Biochemist: A phenylalanine on a helix of threonylcarbamoyl-AMP synthase from Idiomarina loihiensis meets a helix and several strands of an 87-residue minibinder.

The target is: MADTWEAAHSAIKTGIIAYPTEAVFGLGCDPRNEVAVQKLLSLKQRPAEKGLILIAADYSQLLPYVEDSAIAQDKRFSVLSHWPGPVTLILPVRKGVSTLLTGGRDTIAVRVTAHEPARALCRELGHALVSTSANLTGQEPARTAAEVRQQFGDSVDWIMDESTGGAANPTRIINPLNNQVFRDDA

The starting binder, our first parent sequence, is: MPSKIYRISVFENGKLVDEVDVPEEEVDSVLYKLEKRYLIENQPDGENLSFSSYREEVRNGYVNGRPQILFIYRRGDLEVKFSVLQL

Predicted starting complex, target first:
Amino acid sequence: MADTWEAAHSAIKTGIIAYPTEAVFGLGCDPRNEVAVQKLLSLKQRPAEKGLILIAADYSQLLPYVEDSAIAQDKRFSVLSHWPGPVTLILPVRKGVSTLLTGGRDTIAVRVTAHEPARALCRELGHALVSTSANLTGQEPARTAAEVRQQFGDSVDWIMDESTGGAANPTRIINPLNNQVFRDDA
Amino acid sequence: MPSKIYRISVFENGKLVDEVDVPEEEVDSVLYKLEKRYLIENQPDGENLSFSSYREEVRNGYVNGRPQILFIYRRGDLEVKFSVLQL
């Protein structure tokens, strides 16, 4: 853990941060800050139509983005029991959420992570974070803080110097309401 | 393999008022029945209530390494909490 959270709080106001997730480092920003989200997409050269994943410490941090009423009351345990865990869910999106996050879809990709460094970060900052793999186009995702520094230099405003969870593969991505699988973690 | 067993505990304003152990495949239906009972049917003006009458909070976590989900419902001064803990 960094000696102070002050740097993380400062960086997240307008900037891009890097932090370890289950398998690789992620790049993130405050999903409420469209200027920061656009900066992240530009840095990654990522088309906006791909959308972005939001990572959180608890489901409650995702309520500004998820249309919670679209999850049937008698299915809430089976939907939410994937978490905390290495599973990204595609869920109905709340009205008014930025298309930079949704990719223009009526769904949003979200995860309540079990990886404690990332959970602690979301808990400390008090909100969900954008999450995308920490790599420039065509390169392998960074797996250490040093690799993030090497790939991104000053383009990343703060790097959490903690370890990834050690998972070999990216998280599974599913829509639990229609059982569509977008990415199987084999 | 045997089904995982979950303990569903119901707390009304912090007081345990109901508890049942069920297999994983029954959790959704049993939880729903308990939610209807304690959020609607047992409330003095329940005929005018629905799940949307409550503000919901969901907390994901662990108790002694076992997965737990808390479904917390608030309306006025009332808090009803449903703890779903894997045994």

Structural biologist: All the structures and binding effects here are predictions from computed interfaces, not measurements.

Biochemist: What happens with Y32D, F51L and N60P in the binder?

Structural biologist: Y32 in helix 1 rests against target Q73 and D74, and loop residue F51 against Q73. N60 in strand 3 hydrogen-bonds to target Y59, W83 and R119. Predicted affinity decreases sharply. L51 keeps its contact, but D32 only grazes Q73, and P60 loses those hydrogen bonds. Proline cannot donate any, which may contribute.

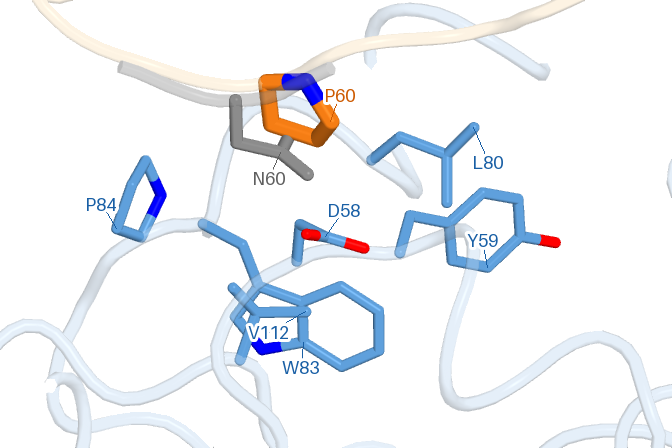
N60P is shown with the old side chain gray, the new one orange, and target residues including Y59 and W83 blue. Here and below, any dashes link polar atoms that lie close in one sampled model; the text goes by what most predictions agree on, which may be fewer bonds.

Biochemist: And V58I with F71L?

Structural biologist: V58 in strand 3 touches target Y59 and L80, and its backbone bonds to target S60. F71 in strand 4 lies against target R76. The variant is predicted to bind far more weakly. I58 preserves valine's contacts while L71 hardly reaches R76, so losing the ring is a plausible cost.

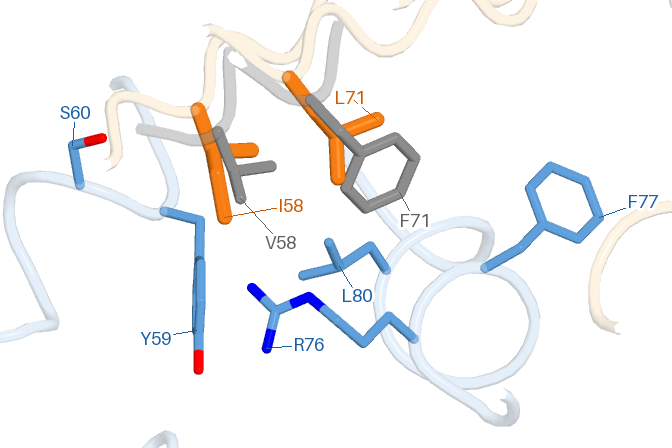
V58I and F71L appear with target Y59, R76 and L80.

Biochemist: What about V27F and E57Q?

Structural biologist: V27 in helix 1 contacts the target's phenylalanine, F77, and E57 in strand 3 brushes target S60. The modelled interface deteriorates greatly. Q57 still brushes S60, but the binder shifts and F27 finds no steady partner. The ring may be too bulky beside F77.

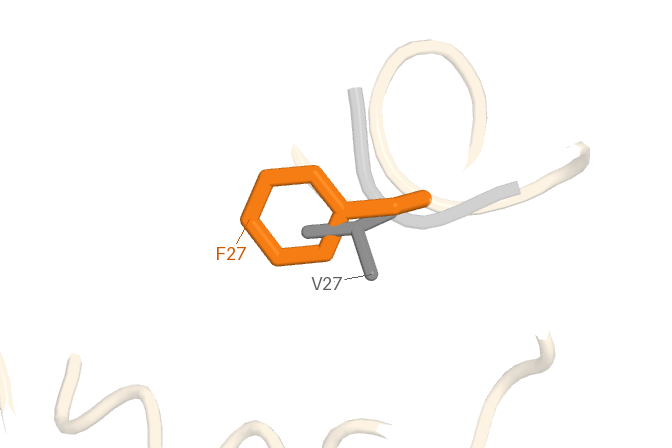
V27F is shown with the old binder laid onto the new pose.

Biochemist: How do L31V and V58F fare?

Structural biologist: L31 in helix 1 grazes target F77, and V58 sits against target Y59 and L80. The modelled interaction gets weaker. V31 loses touch, while F58 reaches additionally to target D68 and R76. Binder N60 loses its bonds to target Y59 and R119, suggesting that the ring disturbs the strand's seating.

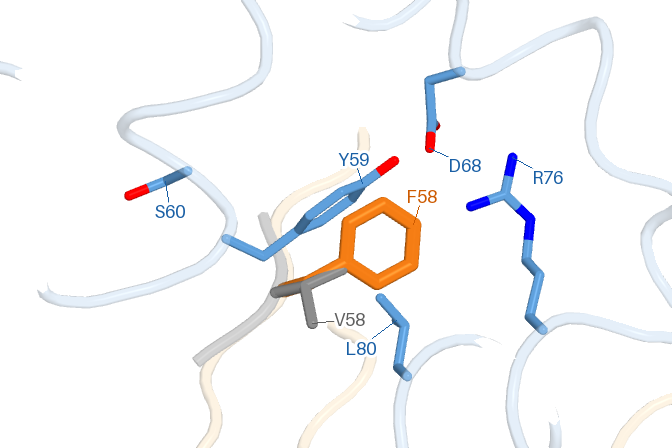
V58F is drawn among target Y59, D68, R76 and L80.

Biochemist: What do V27Y and V84Y do?

Structural biologist: Both valines touch target F77, from helix 1 and strand 5 respectively. Predicted affinity decreases steeply. The binder cannot be placed reliably, so its new contacts are unknown. Crowding around F77 is one possibility.

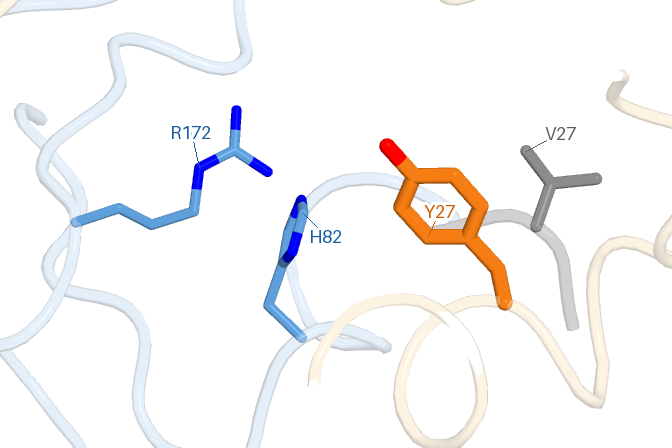
V27Y appears with target H82 and R172, with the old binder overlaid on the new pose.

Biochemist: And G61D with I69V?

Structural biologist: G61 in strand 3 skims target P84, while I69 in strand 4 spans target F77, L80 and S81. This variant is predicted to bind more weakly. D61 only brushes target P84 and R119, and V69 retains just F77. The shorter side chain probably covers this patch less well, though replacing glycine could also matter.

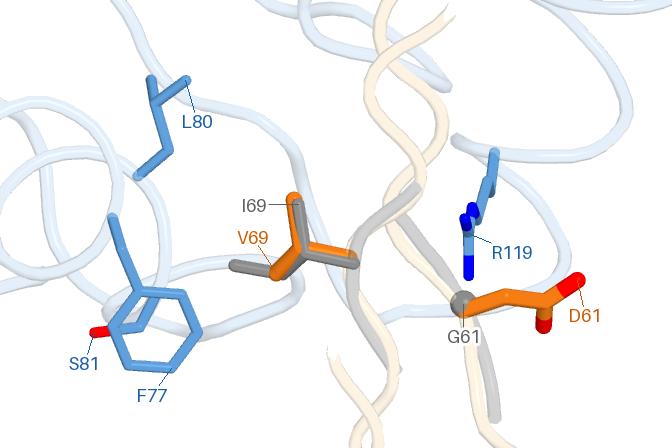
I69V and G61D are shown with target F77, L80, S81 and R119.

Biochemist: What comes of F51T and F71Y?

Structural biologist: F51 leans on target Q73, and F71 on target R76. The modelled interaction gets much weaker. Y71 still meets R76, but T51 has no stable contact, and binder V58 leaves target L80. Either the lost ring at 51 or the added hydroxyl at 71 could be responsible.

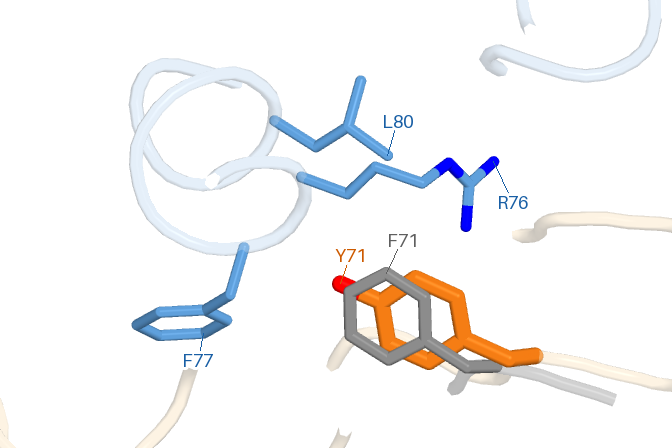
F71Y appears beside target R76, F77 and L80.

Biochemist: What about Y6V, V27Y and I69T?

Structural biologist: Y6 in strand 1, V27 and I69 all contact target F77, with I69 also reaching L80 and S81. Predicted affinity decreases greatly. No dependable binding arrangement emerges, perhaps because the changes dismantle the hydrophobic cradle around F77.

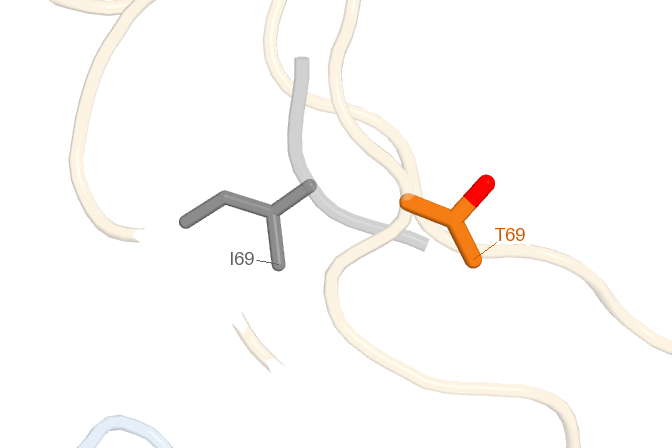
I69T is shown with the old binder superimposed on the new pose.

Biochemist: How about E56V and N60S?

Structural biologist: E56 in strand 3 forms a salt bridge with target R76 but lies near negatively charged target D68. N60 bonds to target Y59, W83 and R119. The modelled interface improves, and this becomes the parent sequence. V56 lightly touches target L63, D68 and R76, while binder S60 keeps only the bond to the W83 backbone. Relieving repulsion may outweigh the lost bonds, although neither change appears alone.

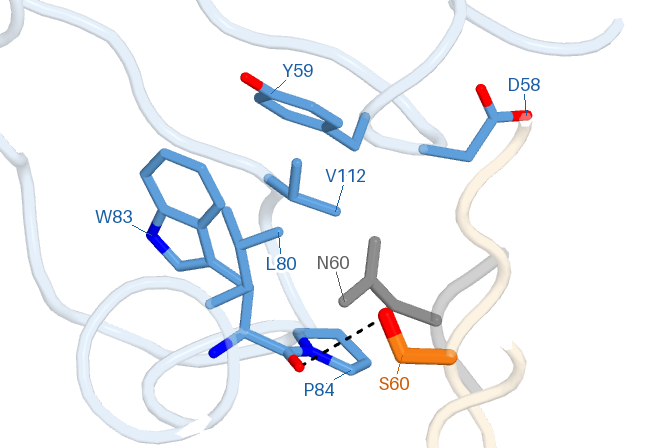
N60S is drawn with target D58, Y59, W83 and P84.

Biochemist: From that parent sequence, what do E35Y, V56K and Y73S do?

Structural biologist: E35 in helix 1 and Y73 in strand 4 hydrogen-bond to target Q73, while V56 grazes target L63, D68 and R76. The variant is predicted to bind much more weakly. Both bonds to Q73 vanish, a likely cost. K56 pairs with D68 but approaches positive R76, mirroring glutamate's conflict.

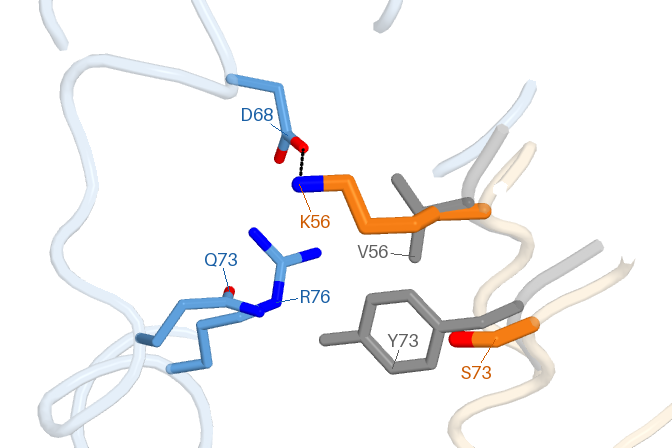
V56K and Y73S appear with target D68, Q73 and R76.

Biochemist: And D28Y with V58Y?

Structural biologist: D28 in helix 1 nestles against target D74, K75 and S78, hydrogen-bonding to S78 and the backbones of F77 and S78. V58 touches target Y59 and L80. The modelled interface deteriorates severely. The binder's placement is uncertain, but tyrosine presumably cannot reproduce the bonds of a compact carboxylate, and bulk at 58 may add strain.

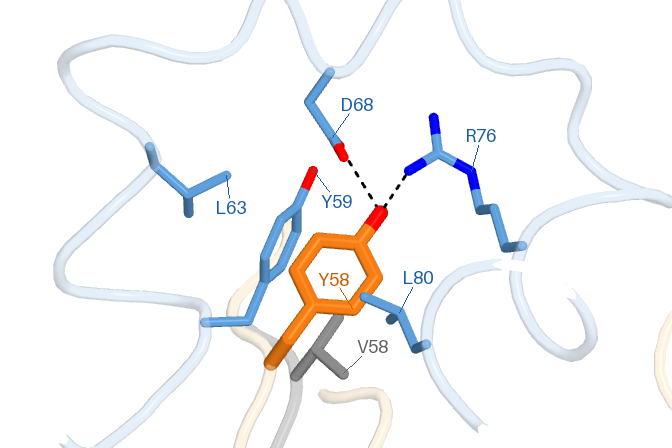
V58Y is shown with target Y59, L63, D68, R76 and L80.

Biochemist: What happens with Y6F, E35L and V84W?

Structural biologist: Y6 and V84 touch target F77, and E35 bonds to target Q73. Predicted affinity decreases markedly. F6 keeps its contact and W84 spreads over target R76, F77, L80 and S81, but L35 cannot form glutamate's bond. Binder I69 also loses F77, and binder S60 its bond to target W83, so tryptophan may gain contacts by displacing neighbours.

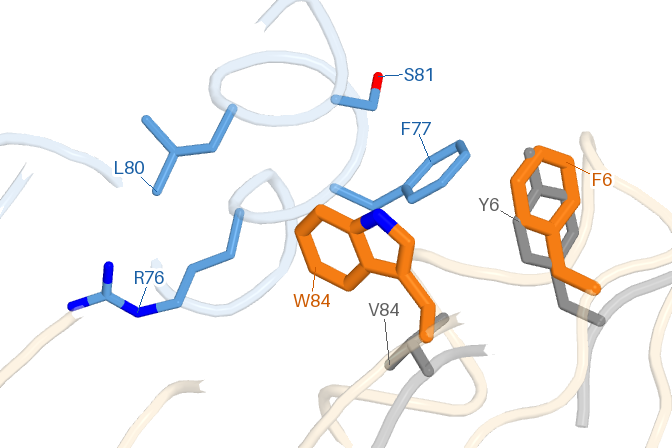
V84W and Y6F are drawn with target R76, F77, L80 and S81.

Biochemist: How do I69W and Y73Q fare?

Structural biologist: In this parent sequence, I69 contacts target F77 and S81, and Y73 bonds to target Q73. The modelled interaction gets far weaker. W69 keeps those contacts and bonds to the target W83 backbone. However, the new glutamine finds no steady partner, and binder E35 also loses its bond to target Q73. Those losses may outweigh the gain.

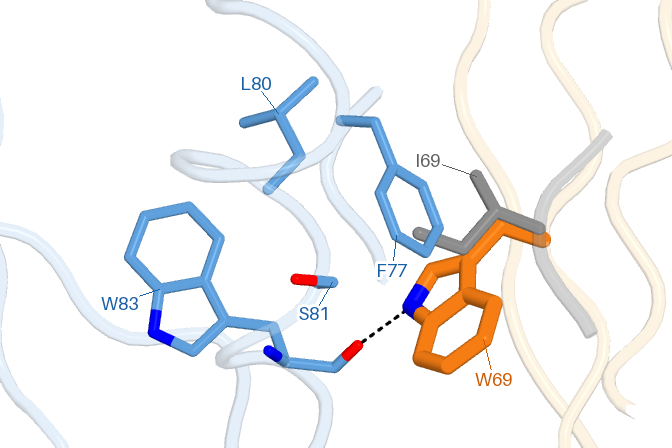
I69W appears among target F77, L80, S81 and W83.

Biochemist: What about L31V, Y32Q and E57H?

Structural biologist: L31 skims target F77, Y32 covers target Q73 and D74, and E57 brushes target S60. Predicted affinity decreases sharply. Q32 and H57 keep the same partners, while V31 loses F77 and binder I69 loses target S81. Both variants containing L31V fare worse, but these modest contact differences don't explain so large a drop.

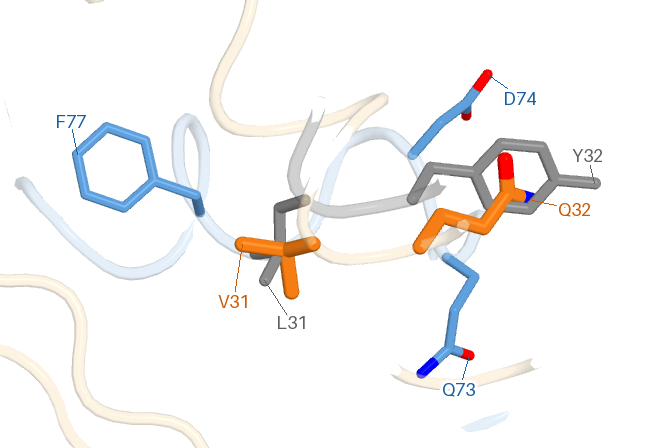
Y32Q and L31V are shown with target Q73, D74 and F77.

Biochemist: And Y32L with E57L?

Structural biologist: Again, Y32 lies against target Q73 and D74, and E57 grazes target S60. Predicted affinity is essentially unchanged, so the parent sequence stays. The leucines keep those contacts, and binder R59 gains a salt bridge with target D58. An aromatic ring at 32 seems dispensable in this combination.

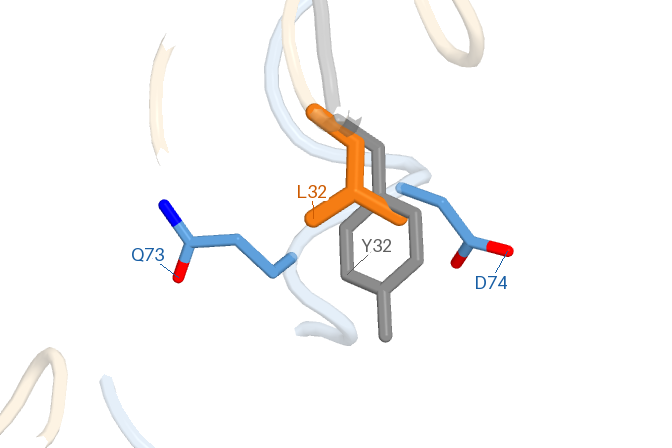
Y32L is drawn beside target Q73 and D74.

Biochemist: What do S60Q, R66K and I69L do?

Structural biologist: Binder S60 bonds to the target W83 backbone, R66 in strand 4 has no steady partner, and I69 touches target F77 and S81. The modelled interaction holds about level, and the changes are not kept. Q60 bonds to target L80, W83 and R119, L69 trades S81 for L80, and K66 remains unengaged. The extra bonds may only repay the cost of ordering a flexible glutamine.

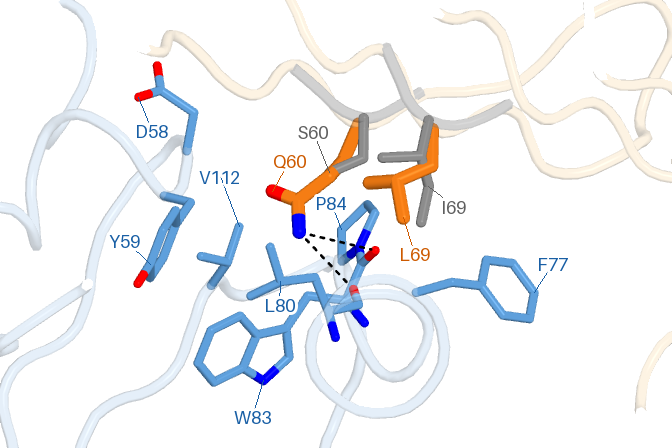
S60Q and I69L appear with target F77, L80, W83 and P84.

Biochemist: How about S60N and Y62F?

Structural biologist: Binder S60 has its bond to target W83, and Y62 in strand 3 just reaches target P84. The variant is predicted to bind more tightly and becomes the parent sequence. Restored N60 bonds through its backbone to target D58 and R119, bonds to the target Y59 backbone, and fits against W83, P84 and V112. F62 settles onto P84. Rings often pack well against proline, so either change could help.

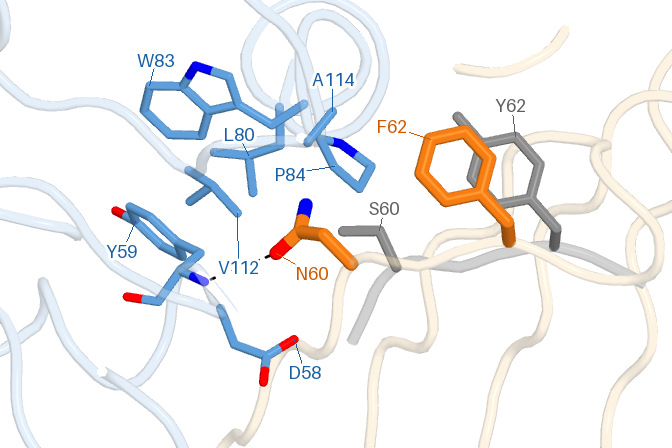
S60N and Y62F are shown with target D58, Y59, W83, P84 and V112.

Biochemist: And F11Y, R55E and R59Y?

Structural biologist: F11 in strand 1 and R55 in strand 3 lack steady target contacts, while R59, also in strand 3, rests on target D58. Predicted affinity increases, and the changes are kept. Binder Y59 still contacts D58, Y11 and E55 remain unengaged, and binder F71 loses its packing against target R76. The contacts don't explain the gain.

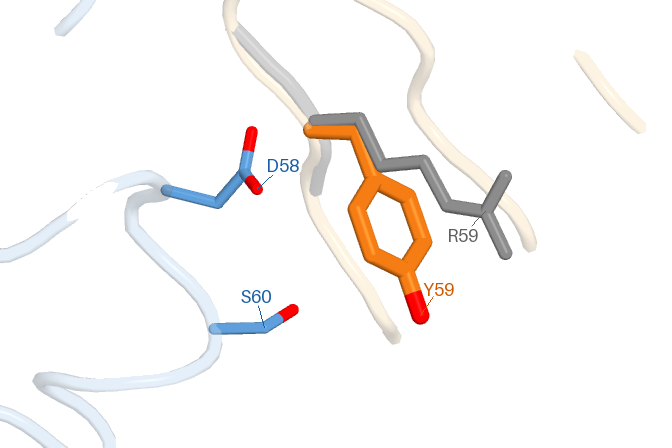
R59Y is drawn with target D58 and S60.

Biochemist: Which design is best overall?

Structural biologist: That one, which is predicted to bind far more tightly than the start. It carries F11Y, R55E, E56V, R59Y and Y62F, with position 60 back to asparagine.

Its sequence is: MPSKIYRISVYENGKLVDEVDVPEEEVDSVLYKLEKRYLIENQPDGENLSFSSYEVEVYNGFVNGRPQILFIYRRGDLEVKFSVLQL

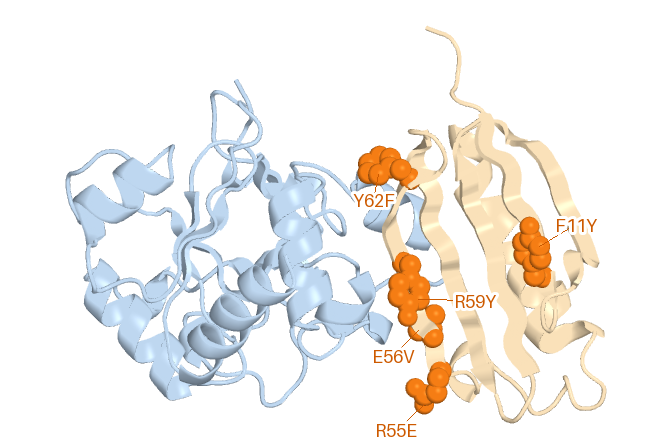
The whole final complex shows the target in pale blue and the binder in pale orange, with side chains that differ from the start as orange spheres.

Biochemist: So what does this target want from a binder?

Structural biologist: The predictions favor cradling target F77 with binder Y6 and the aliphatic V27, I69 and V84, while compact D28 bonds to the target helix. They favor hydrogen-bonding E35 and Y73 around target Q73, with F51 and tyrosine or perhaps leucine at 32 providing packing. Along binder strand 3, they favor neutral V56 near opposing charges, small V58, Y59 against target D58, hydrogen-bonding N60, and F62 against target P84.

Because the changes come in groups, these preferences are inferences. The predictions argue against aromatic bulk at binder positions 27, 28, 58, 69 and 84, and against giving up the bonds to target Q73, even when new contacts form elsewhere.